# Fitting a nanobody to a DUF3168 domain-containing protein

How does a binder grip a surface that mixes grease with charge? That was the problem posed by a DUF3168 domain-containing protein from Gammaproteobacteria. The site lay mostly across β-strands, where hydrophobic side chains sat beside several aspartates and an arginine. Covering such a surface displaces water, so the polar groups need new partners.

The target sequence: MLIRPIIQRLEESPVFKTVRFSRDVPELDSFKPNELPAVYLLPAMVRGGNDDGDLTPQQEVTQVYSFCVITAAPTNNGNDEPLAEALDDLRARLFGFQLGPEYAPFSIGDGDLFDFNTRVNAWVESYITRRTYRK

The starting nanobody: QVQLVESGGGLVQAGGSLRLSCAASGFTFEPLKMAWYRQAPGKEREWVAAILVFNDRTKYADSVKGRFTISRDNAKNTVYLQMNSLKPEDTAVYYCYVLSVSKYWGQGTQVTVSA

Folding the sequences together gives this model.
Amino acid sequence: MLIRPIIQRLEESPVFKTVRFSRDVPELDSFKPNELPAVYLLPAMVRGGNDDGDLTPQQEVTQVYSFCVITAAPTNNGNDEPLAEALDDLRARLFGFQLGPEYAPFSIGDGDLFDFNTRVNAWVESYITRRTYRK
Amino acid sequence: QVQLVESGGGLVQAGGSLRLSCAASGFTFEPLKMAWYRQAPGKEREWVAAILVFNDRTKYADSVKGRFTISRDNAKNTVYLQMNSLKPEDTAVYYCYVLSVSKYWGQGTQVTVSA
Repeated sequence: MLIRPIIQRLEESPVFKTVRFSRDVPELDSFKPNELPAVYLLPAMVRGGNDDGDLTPQQEVTQVYSFCVITAAPTNNGNDEPLAEALDDLRARLFGFQLGPEYAPFSIGDGDLFDFNTRVNAWVESYITRRTYRK
Repeated sequence: QVQLVESGGGLVQAGGSLRLSCAASGFTFEPLKMAWYRQAPGKEREWVAAILVFNDRTKYADSVKGRFTISRDNAKNTVYLQMNSLKPEDTAVYYCYVLSVSKYWGQGTQVTVSA
């Protein structure tokens, strides 16, 4: 899996204060306001496809990258939607993004509210690419 | 093809217990979250409990906290809902929910709690 191109692309965001790769999502109470919005890239999931080359080996490998977006919960006045704004930025940066020439552009998978408390919301969303291997 | 097969519903008297199971199969990618929702007649579907697969953290709706326990069998992608101290207001169709790359819903299983 290629982590650095993803992290670098997200670090260019004017929205995300924190961009990290992590095996675990931190506990929600550990986030400080100046760290939010945050986005955590989780380890990729990988599934091999069949070899469909005739004279030379060729195979597509599907890779799913999951992102946990953490934002402050909306205020009582309700004039901002920090989660929707952060997700719009994430989607704008990742949809159609190619990790390299052998990779398909990212498509957006499903997501939902993953975890929450009275101060923060955490949303998880998957992005799908395929890498082609050839000999 | 992804399939969610729910079981364990039925009729029970108030104060009783039931255990719901949801056997999930056909996933290409491991689930991120597994959950239970419920819908009573004439009401909106509501979240009941969830388990976050990465860290096995559990969350509960306030109405069931302390009475219901969500758990899973990692090896089989099966999620359970242990329902204790059941009340008539727990009467609903209970739906299994799985988030993977896509969202998946079970067909629902009826739970009826008589006074």

All the structures and binding outcomes here came from calculation, with no experiment behind them. Numbering runs sequentially along each chain rather than by an antibody scheme, and CDR1 to CDR3 are the nanobody's binding loops. Every substitution was made in the binder, on the baseline: the best design up to that point, beginning with the starting nanobody.

## 1. V101→A/K103→R

We begin in CDR3. V101 rested against the target's V64 and I128 and shared a backbone hydrogen bond with its D110, while K103 bonded to target D110 and G111. When alanine and arginine were introduced, predicted binding weakened, and the baseline stood.

R103 reproduced the lysine's contacts. A101 kept the backbone bond but no longer reached I128, so lost hydrophobic contact was a plausible cause, though the pair was never separated.

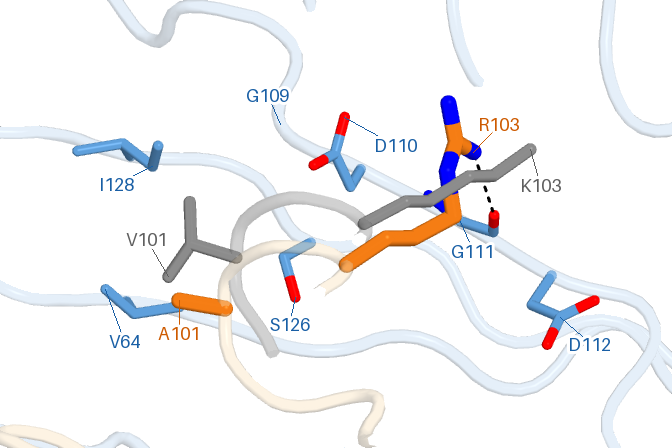
V101→A/K103→R near target V64, D110, G111 and I128, with old side chains gray, new ones orange and target residues blue. These views use one predicted model apiece and draw its polar contacts as dashes; a bond that most other predictions lack is treated as absent in the text.

## 2. L32→W/L52→N/N55→Y

In CDR1, L32 touched target S66 and V124. In CDR2, L52 lay against target F114 and D115, and N55 grazed target V25. Against this target, the three substitutions made for a worse predicted binder and were dropped.

Yet W32 added target L42 and F114, N52 hydrogen-bonded to D115, and Y55 bonded to the target backbone at V25 and E27. Meanwhile, binder T28 and F29 lost hold of target R47. Perhaps gains on one side came at the other's expense.

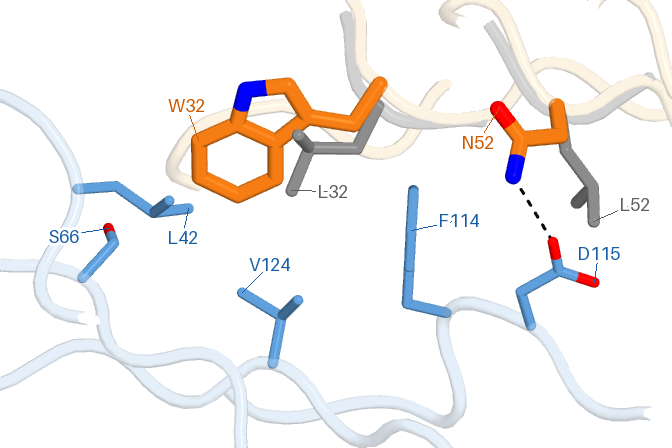
L32→W and L52→N near target L42, S66, F114, D115 and V124, with the old binder laid onto the new pose.

## 3. L32→Y/V101→T

Both original residues made nonpolar contacts, L32 with target V124 and V101 with target V64 and I128. With tyrosine and threonine in their places, predicted binding weakened sharply, and the baseline stayed.

No reliable binding geometry emerged, leaving no contacts to interpret. Each substitution brought a hydroxyl toward a greasy surface, which may have been costly.

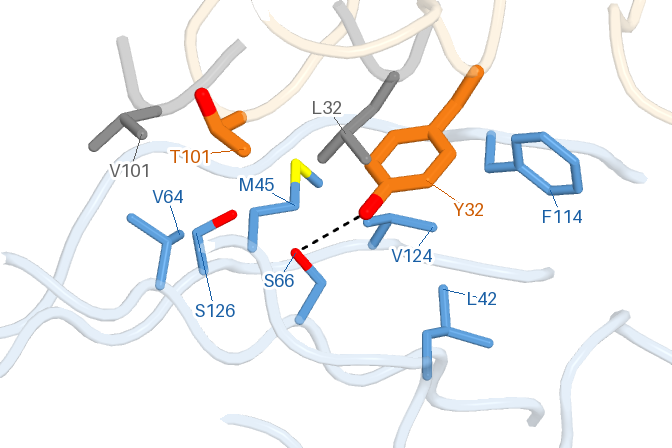
L32→Y/V101→T with target M45, V64, S66, F114 and V124.

## 4. L52→I/Y97→I

L52 leaned on target F114 and D115, and Y97 in CDR3 hydrogen-bonded to target D112. When isoleucine was introduced at both, computed binding fell steeply, so neither was kept.

I52 retained only F114, and I97 made no lasting contact. Binder K103 gained a salt bridge to D112, apparently too little to make up for those losses.

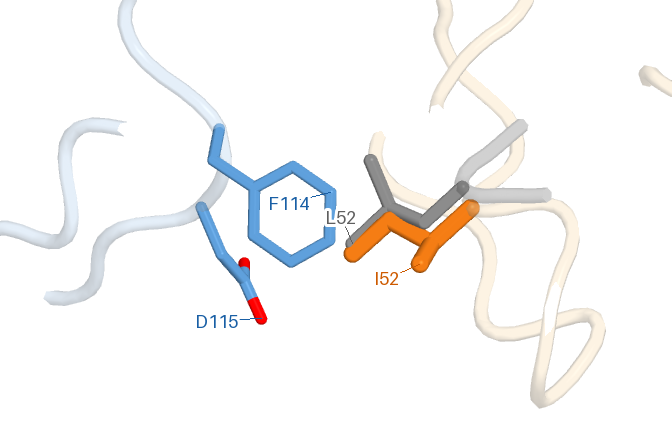
L52→I beside target F114 and D115.

## 5. F27→D/L52→F/Y97→V

F27 in CDR1 only brushed target R47; L52 and Y97 still met target F114, D115 and D112. Together these substitutions made for a worse modelled binder, and the baseline held.

D27 formed a salt bridge with R47, and F52 kept the leucine's partners. But V97 lost D112, and binder W47 slipped off target F116, among other losses. These may have outweighed the new ion pair.

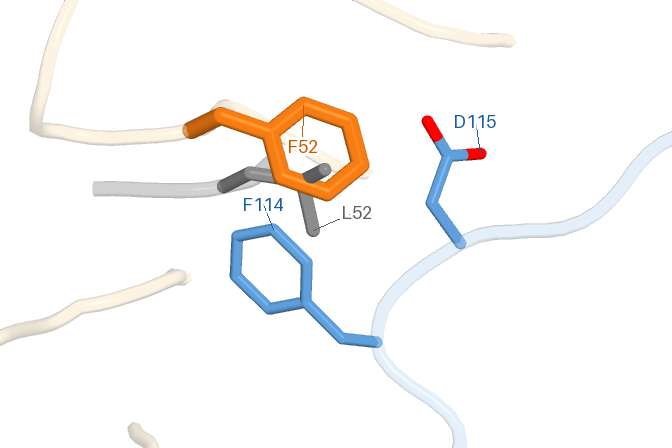
L52→F beside target F114 and D115.

## 6. F29→W/S100→A/S102→R

F29 in CDR1 covered a patch formed by target M45, V46, R47, T62 and V64. In CDR3, S100 and S102 scarcely reached target S126 and D110, respectively. With these substitutions, predicted binding improved, and all three entered the baseline.

W29 covered the same patch, and A100 had no stable partner. R102 lay against D110 and formed a salt bridge with it. That charge pair looked the likeliest benefit, although it was not tested alone.

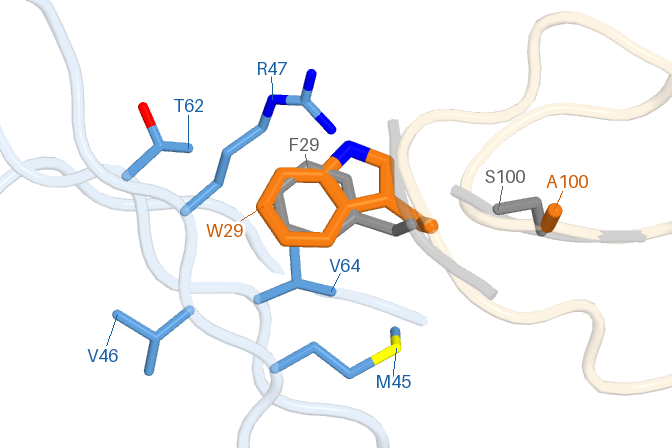
F29→W and S100→A, with target M45, V46, R47, T62 and V64.

## 7. T28→D/L99→F

T28 in CDR1 rested on target R47, and L99 in CDR3 touched only target D110. When aspartate and phenylalanine were introduced, predicted binding strengthened, and this became the baseline.

D28 made a salt bridge and a backbone hydrogen bond with R47. F99 spread across target D110, G111, D112 and V124. Glycine has no side chain, so it can leave room for a flat ring to settle on a strand. Either substitution, or both, could have helped.

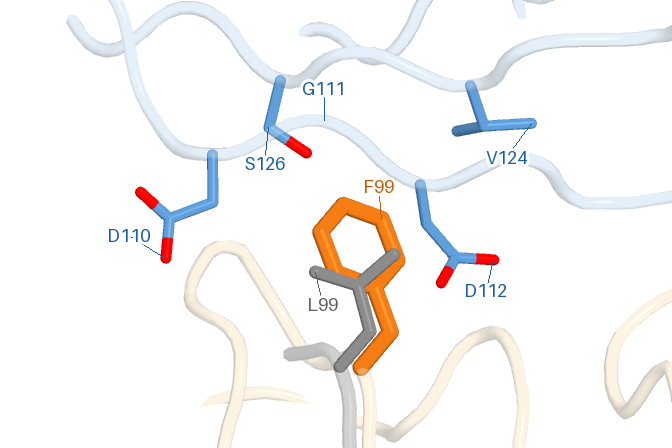
L99→F with target D110, G111, D112, V124 and S126.

## 8. N55→D

N55 sat at the fringe, just skimming target V25 and F114. Aspartate here made for a better predicted binder and was carried forward.

D55 had no persistent contact with the target, so the contacts did not explain the gain. An effect on the shape of CDR2 was conceivable.

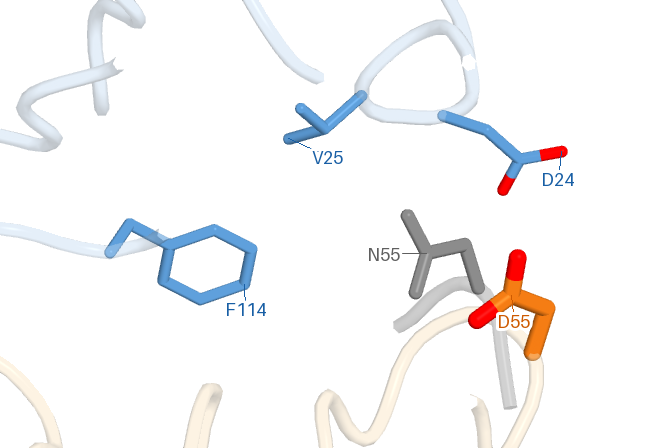
N55→D near target D24, V25 and F114.

## 9. Y97→L

By now Y97 both hydrogen-bonded to target D112 and lay against it. With leucine, predicted binding weakened, and tyrosine stayed.

L97 hardly reached D112, although binder K103 picked up a salt bridge to it. This single substitution suggested that the tyrosine's reach and hydroxyl mattered, consistent with designs 4 and 5.

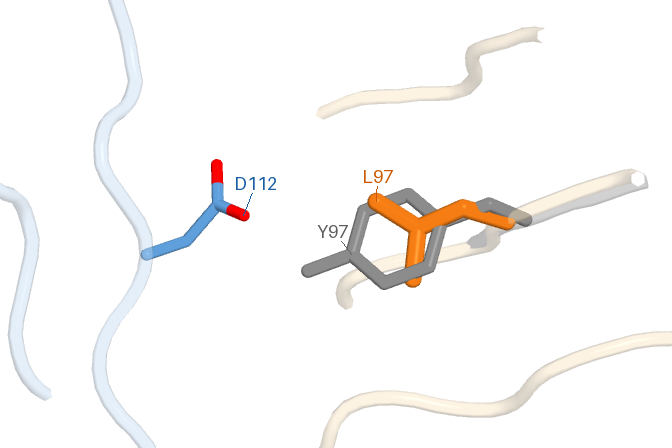
Y97→L beside target D112.

## 10. D28→T/K59→R/F99→D

D28 paired with target R47, K59 in CDR2 paired with target D115, and F99 covered the target strand around G111. When all three were replaced, predicted binding dropped severely, and the design was discarded.

The model settled on no dependable arrangement. An aspartate at 99 would probably face repulsion from target D110 and D112, but the loss of the ring and of the acid at 28 could also have contributed.

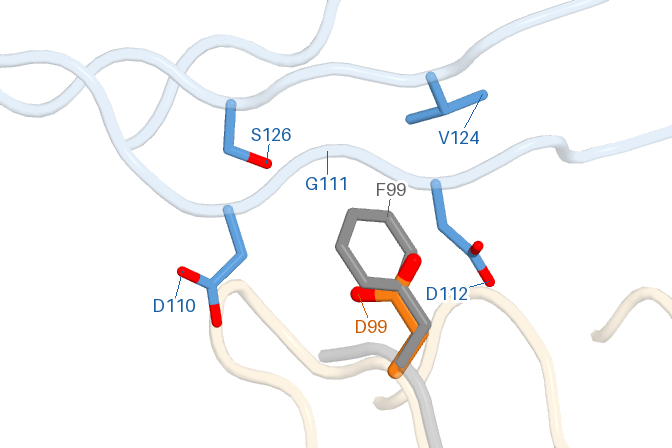
F99→D with target D110, G111, D112, V124 and S126.

## 11. L32→W/Y97→H/R102→Y

L32 now only grazed target S66, F114 and V124. Y97 held target D112, and R102 paired with target D110. This trio made for a much worse computed binder, leaving the baseline in place.

W32 reached target M45, S66 and V124. H97 kept a hydrogen bond to D112 without the close packing, and Y102 touched D110 and target I128 without the salt bridge. Binder V101 lost target S126 and I128. Added aromatic contact apparently could not repay these losses.

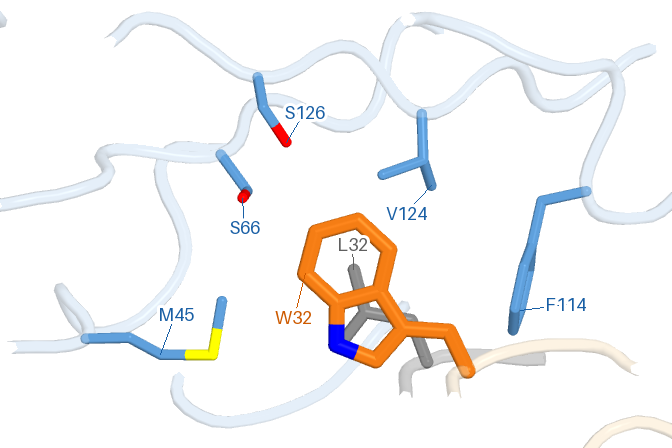
L32→W among target M45, S66, F114, V124 and S126.

## 12. L32→I/F99→M

L32 touched the target lightly, whereas F99 spanned target D110 to D112 and V124. With isoleucine and methionine, predicted binding weakened greatly, and both were rejected.

I32 settled against V124, but M99 kept only G111 and D112, and binder Y97 stopped packing against D112. A flexible chain may have been a poor stand-in for the ring, though I32 could share the blame.

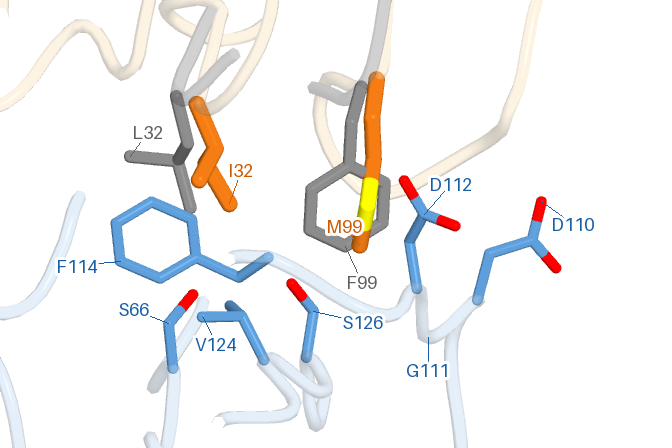
L32→I/F99→M with target S66, D110, G111, D112, F114 and V124.

## 13. Y97→R

Y97 offered target D112 a neutral hydrogen bond and a ring to lie against. When arginine was introduced, predicted binding fell sharply, so tyrosine remained.

R97 did form a salt bridge with D112, but lost the packing. Binder K33 already paired with that aspartate, so a second cation may have added little while costing much to strip of water.

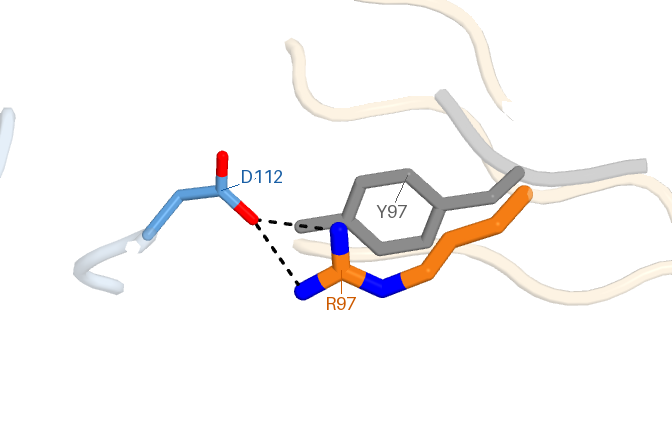
Y97→R beside target D112.

## 14. K59→N

K59 lay against target D115 and formed a salt bridge with it. Asparagine made for an essentially unchanged predicted binder, and the baseline kept lysine.

N59 hydrogen-bonded to D115 and to the backbone of target F116. Those bonds seemed to replace the ion pair adequately, perhaps because binder R57 also supplied D115 with a positive charge.

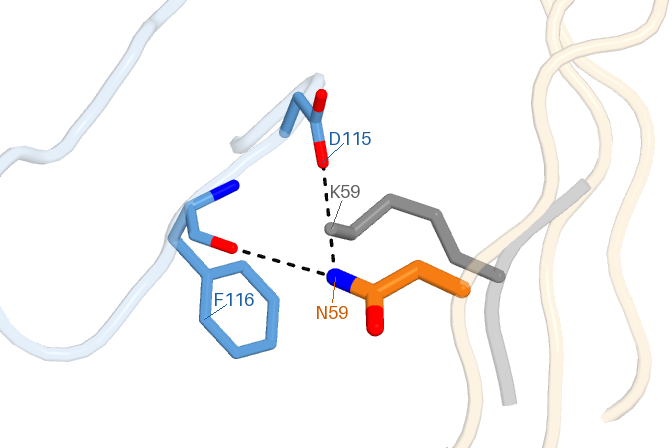
K59→N with target D115 and F116.

## 15. F99→L

F99 covered target D110, G111, D112 and V124. With the original leucine restored, modelled binding weakened, and phenylalanine was retained.

L99 touched only D110, and binder Y97 again lost its packing on D112. This reversal isolated a benefit from design 7: the ring probably both covered the strand and supported the nearby tyrosine.

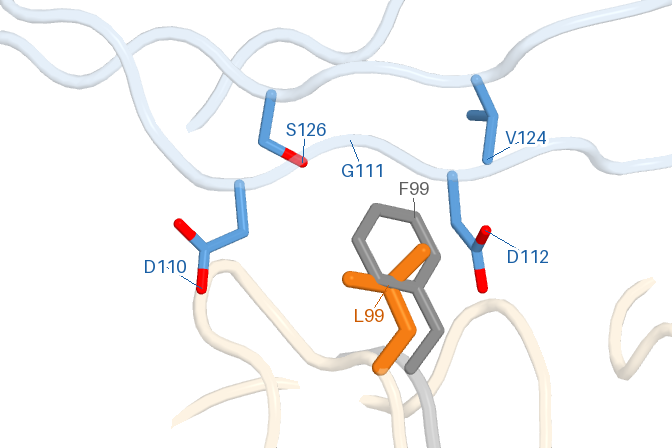
F99→L with target D110, G111, D112, V124 and S126.

## 16. W29→F

W29 occupied the target patch of M45, V46, R47, T62 and V64. When phenylalanine was put back, predicted binding stayed about the same, and tryptophan remained in the baseline.

F29 touched the same residues, so either ring appeared sufficient. The gain in design 6 therefore more likely came from its CDR3 substitutions.

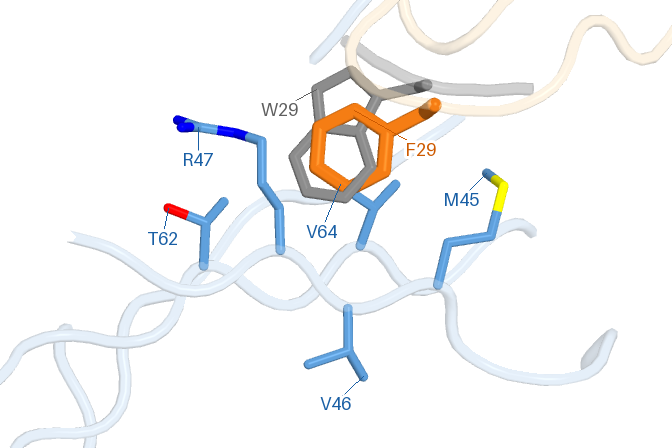
W29→F against target M45, V46, R47, T62 and V64.

## 17. K33→R/R57→Q

K33 in CDR1 paired with target D112, lay against it and F114, and bonded to the target's L113 backbone. R57 in CDR2 bridged target E27 and D115 and bonded to the V25 backbone. The two substitutions made for a far worse predicted binder and were not adopted.

R33 kept the salt bridge and F114 but lost the backbone bond. Q57 barely reached E27, and binder F54 lost target D24 and V25. Disruption at either position could have been responsible.

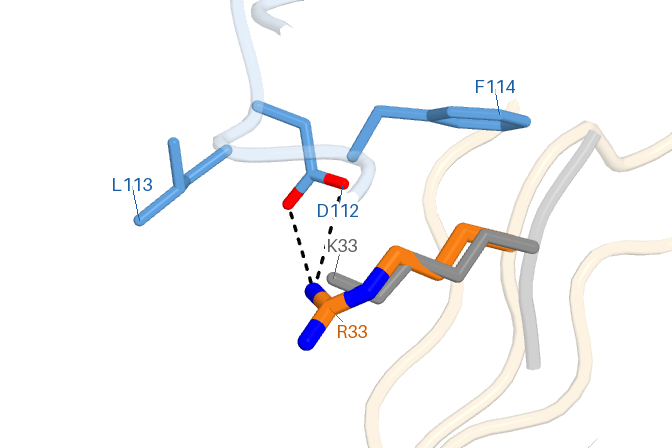
K33→R with target D112, L113 and F114.

## 18. R57→E

R57 linked the target's V25 and E27 loop to its D115. With glutamate, predicted binding weakened, and arginine stayed.

E57 lost both salt bridges and put a negative charge near D115. Lost attraction and added repulsion together offered a likely explanation.

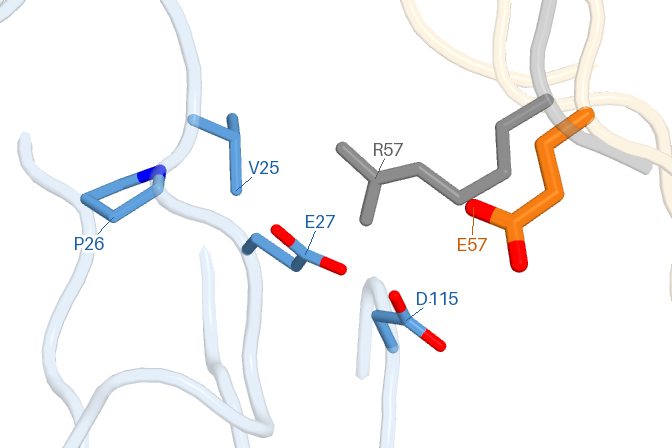
R57→E near target V25, P26, E27 and D115.

## What this target wants from a binder

Design 8 was the best overall, with a confidently modelled interface and far better predicted binding than the start. It carried T28→D/F29→W/N55→D/L99→F/S100→A/S102→R.

Its sequence: QVQLVESGGGLVQAGGSLRLSCAASGFDWEPLKMAWYRQAPGKEREWVAAILVFDDRTKYADSVKGRFTISRDNAKNTVYLQMNSLKPEDTAVYYCYVFAVRKYWGQGTQVTVSA

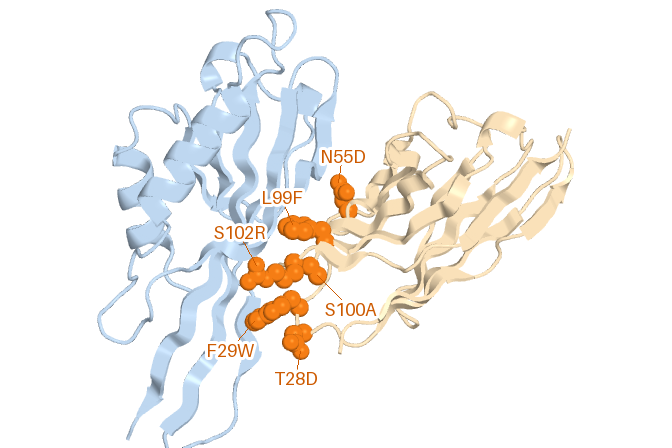
The whole final complex, with the target pale blue, the binder pale orange and the side chains that differ from the start as orange spheres.

The predictions favored meeting the target's acidic strand with both charges and rings. The binder's R102 paired with target D110, K33 with D112, and R57 with D115 and E27, while its 59 accepted lysine or asparagine. Phenylalanine at 99 covered the strand around target G111, and tyrosine at 97 gave D112 both packing and a hydrogen bond.

At the other side of the site, the favored binder had an acid at 28 facing target R47 and either phenylalanine or tryptophan at 29. Its V101 joined hydrophobic contact with a backbone bond to target D110, its L52 and F54 covered target F114, and framework W47 met target F116. Aspartate at binder 55 was preferred for reasons the contacts left open.

The predictions argued against an acid at binder 57, nonaromatic side chains at 99, and every tested replacement of Y97, even one that made a salt bridge. Designs altering binder L32, K33, L52 or V101 also fared worse, though always alongside other substitutions. New contacts were generally a poor bargain when they came with the loss of established ones.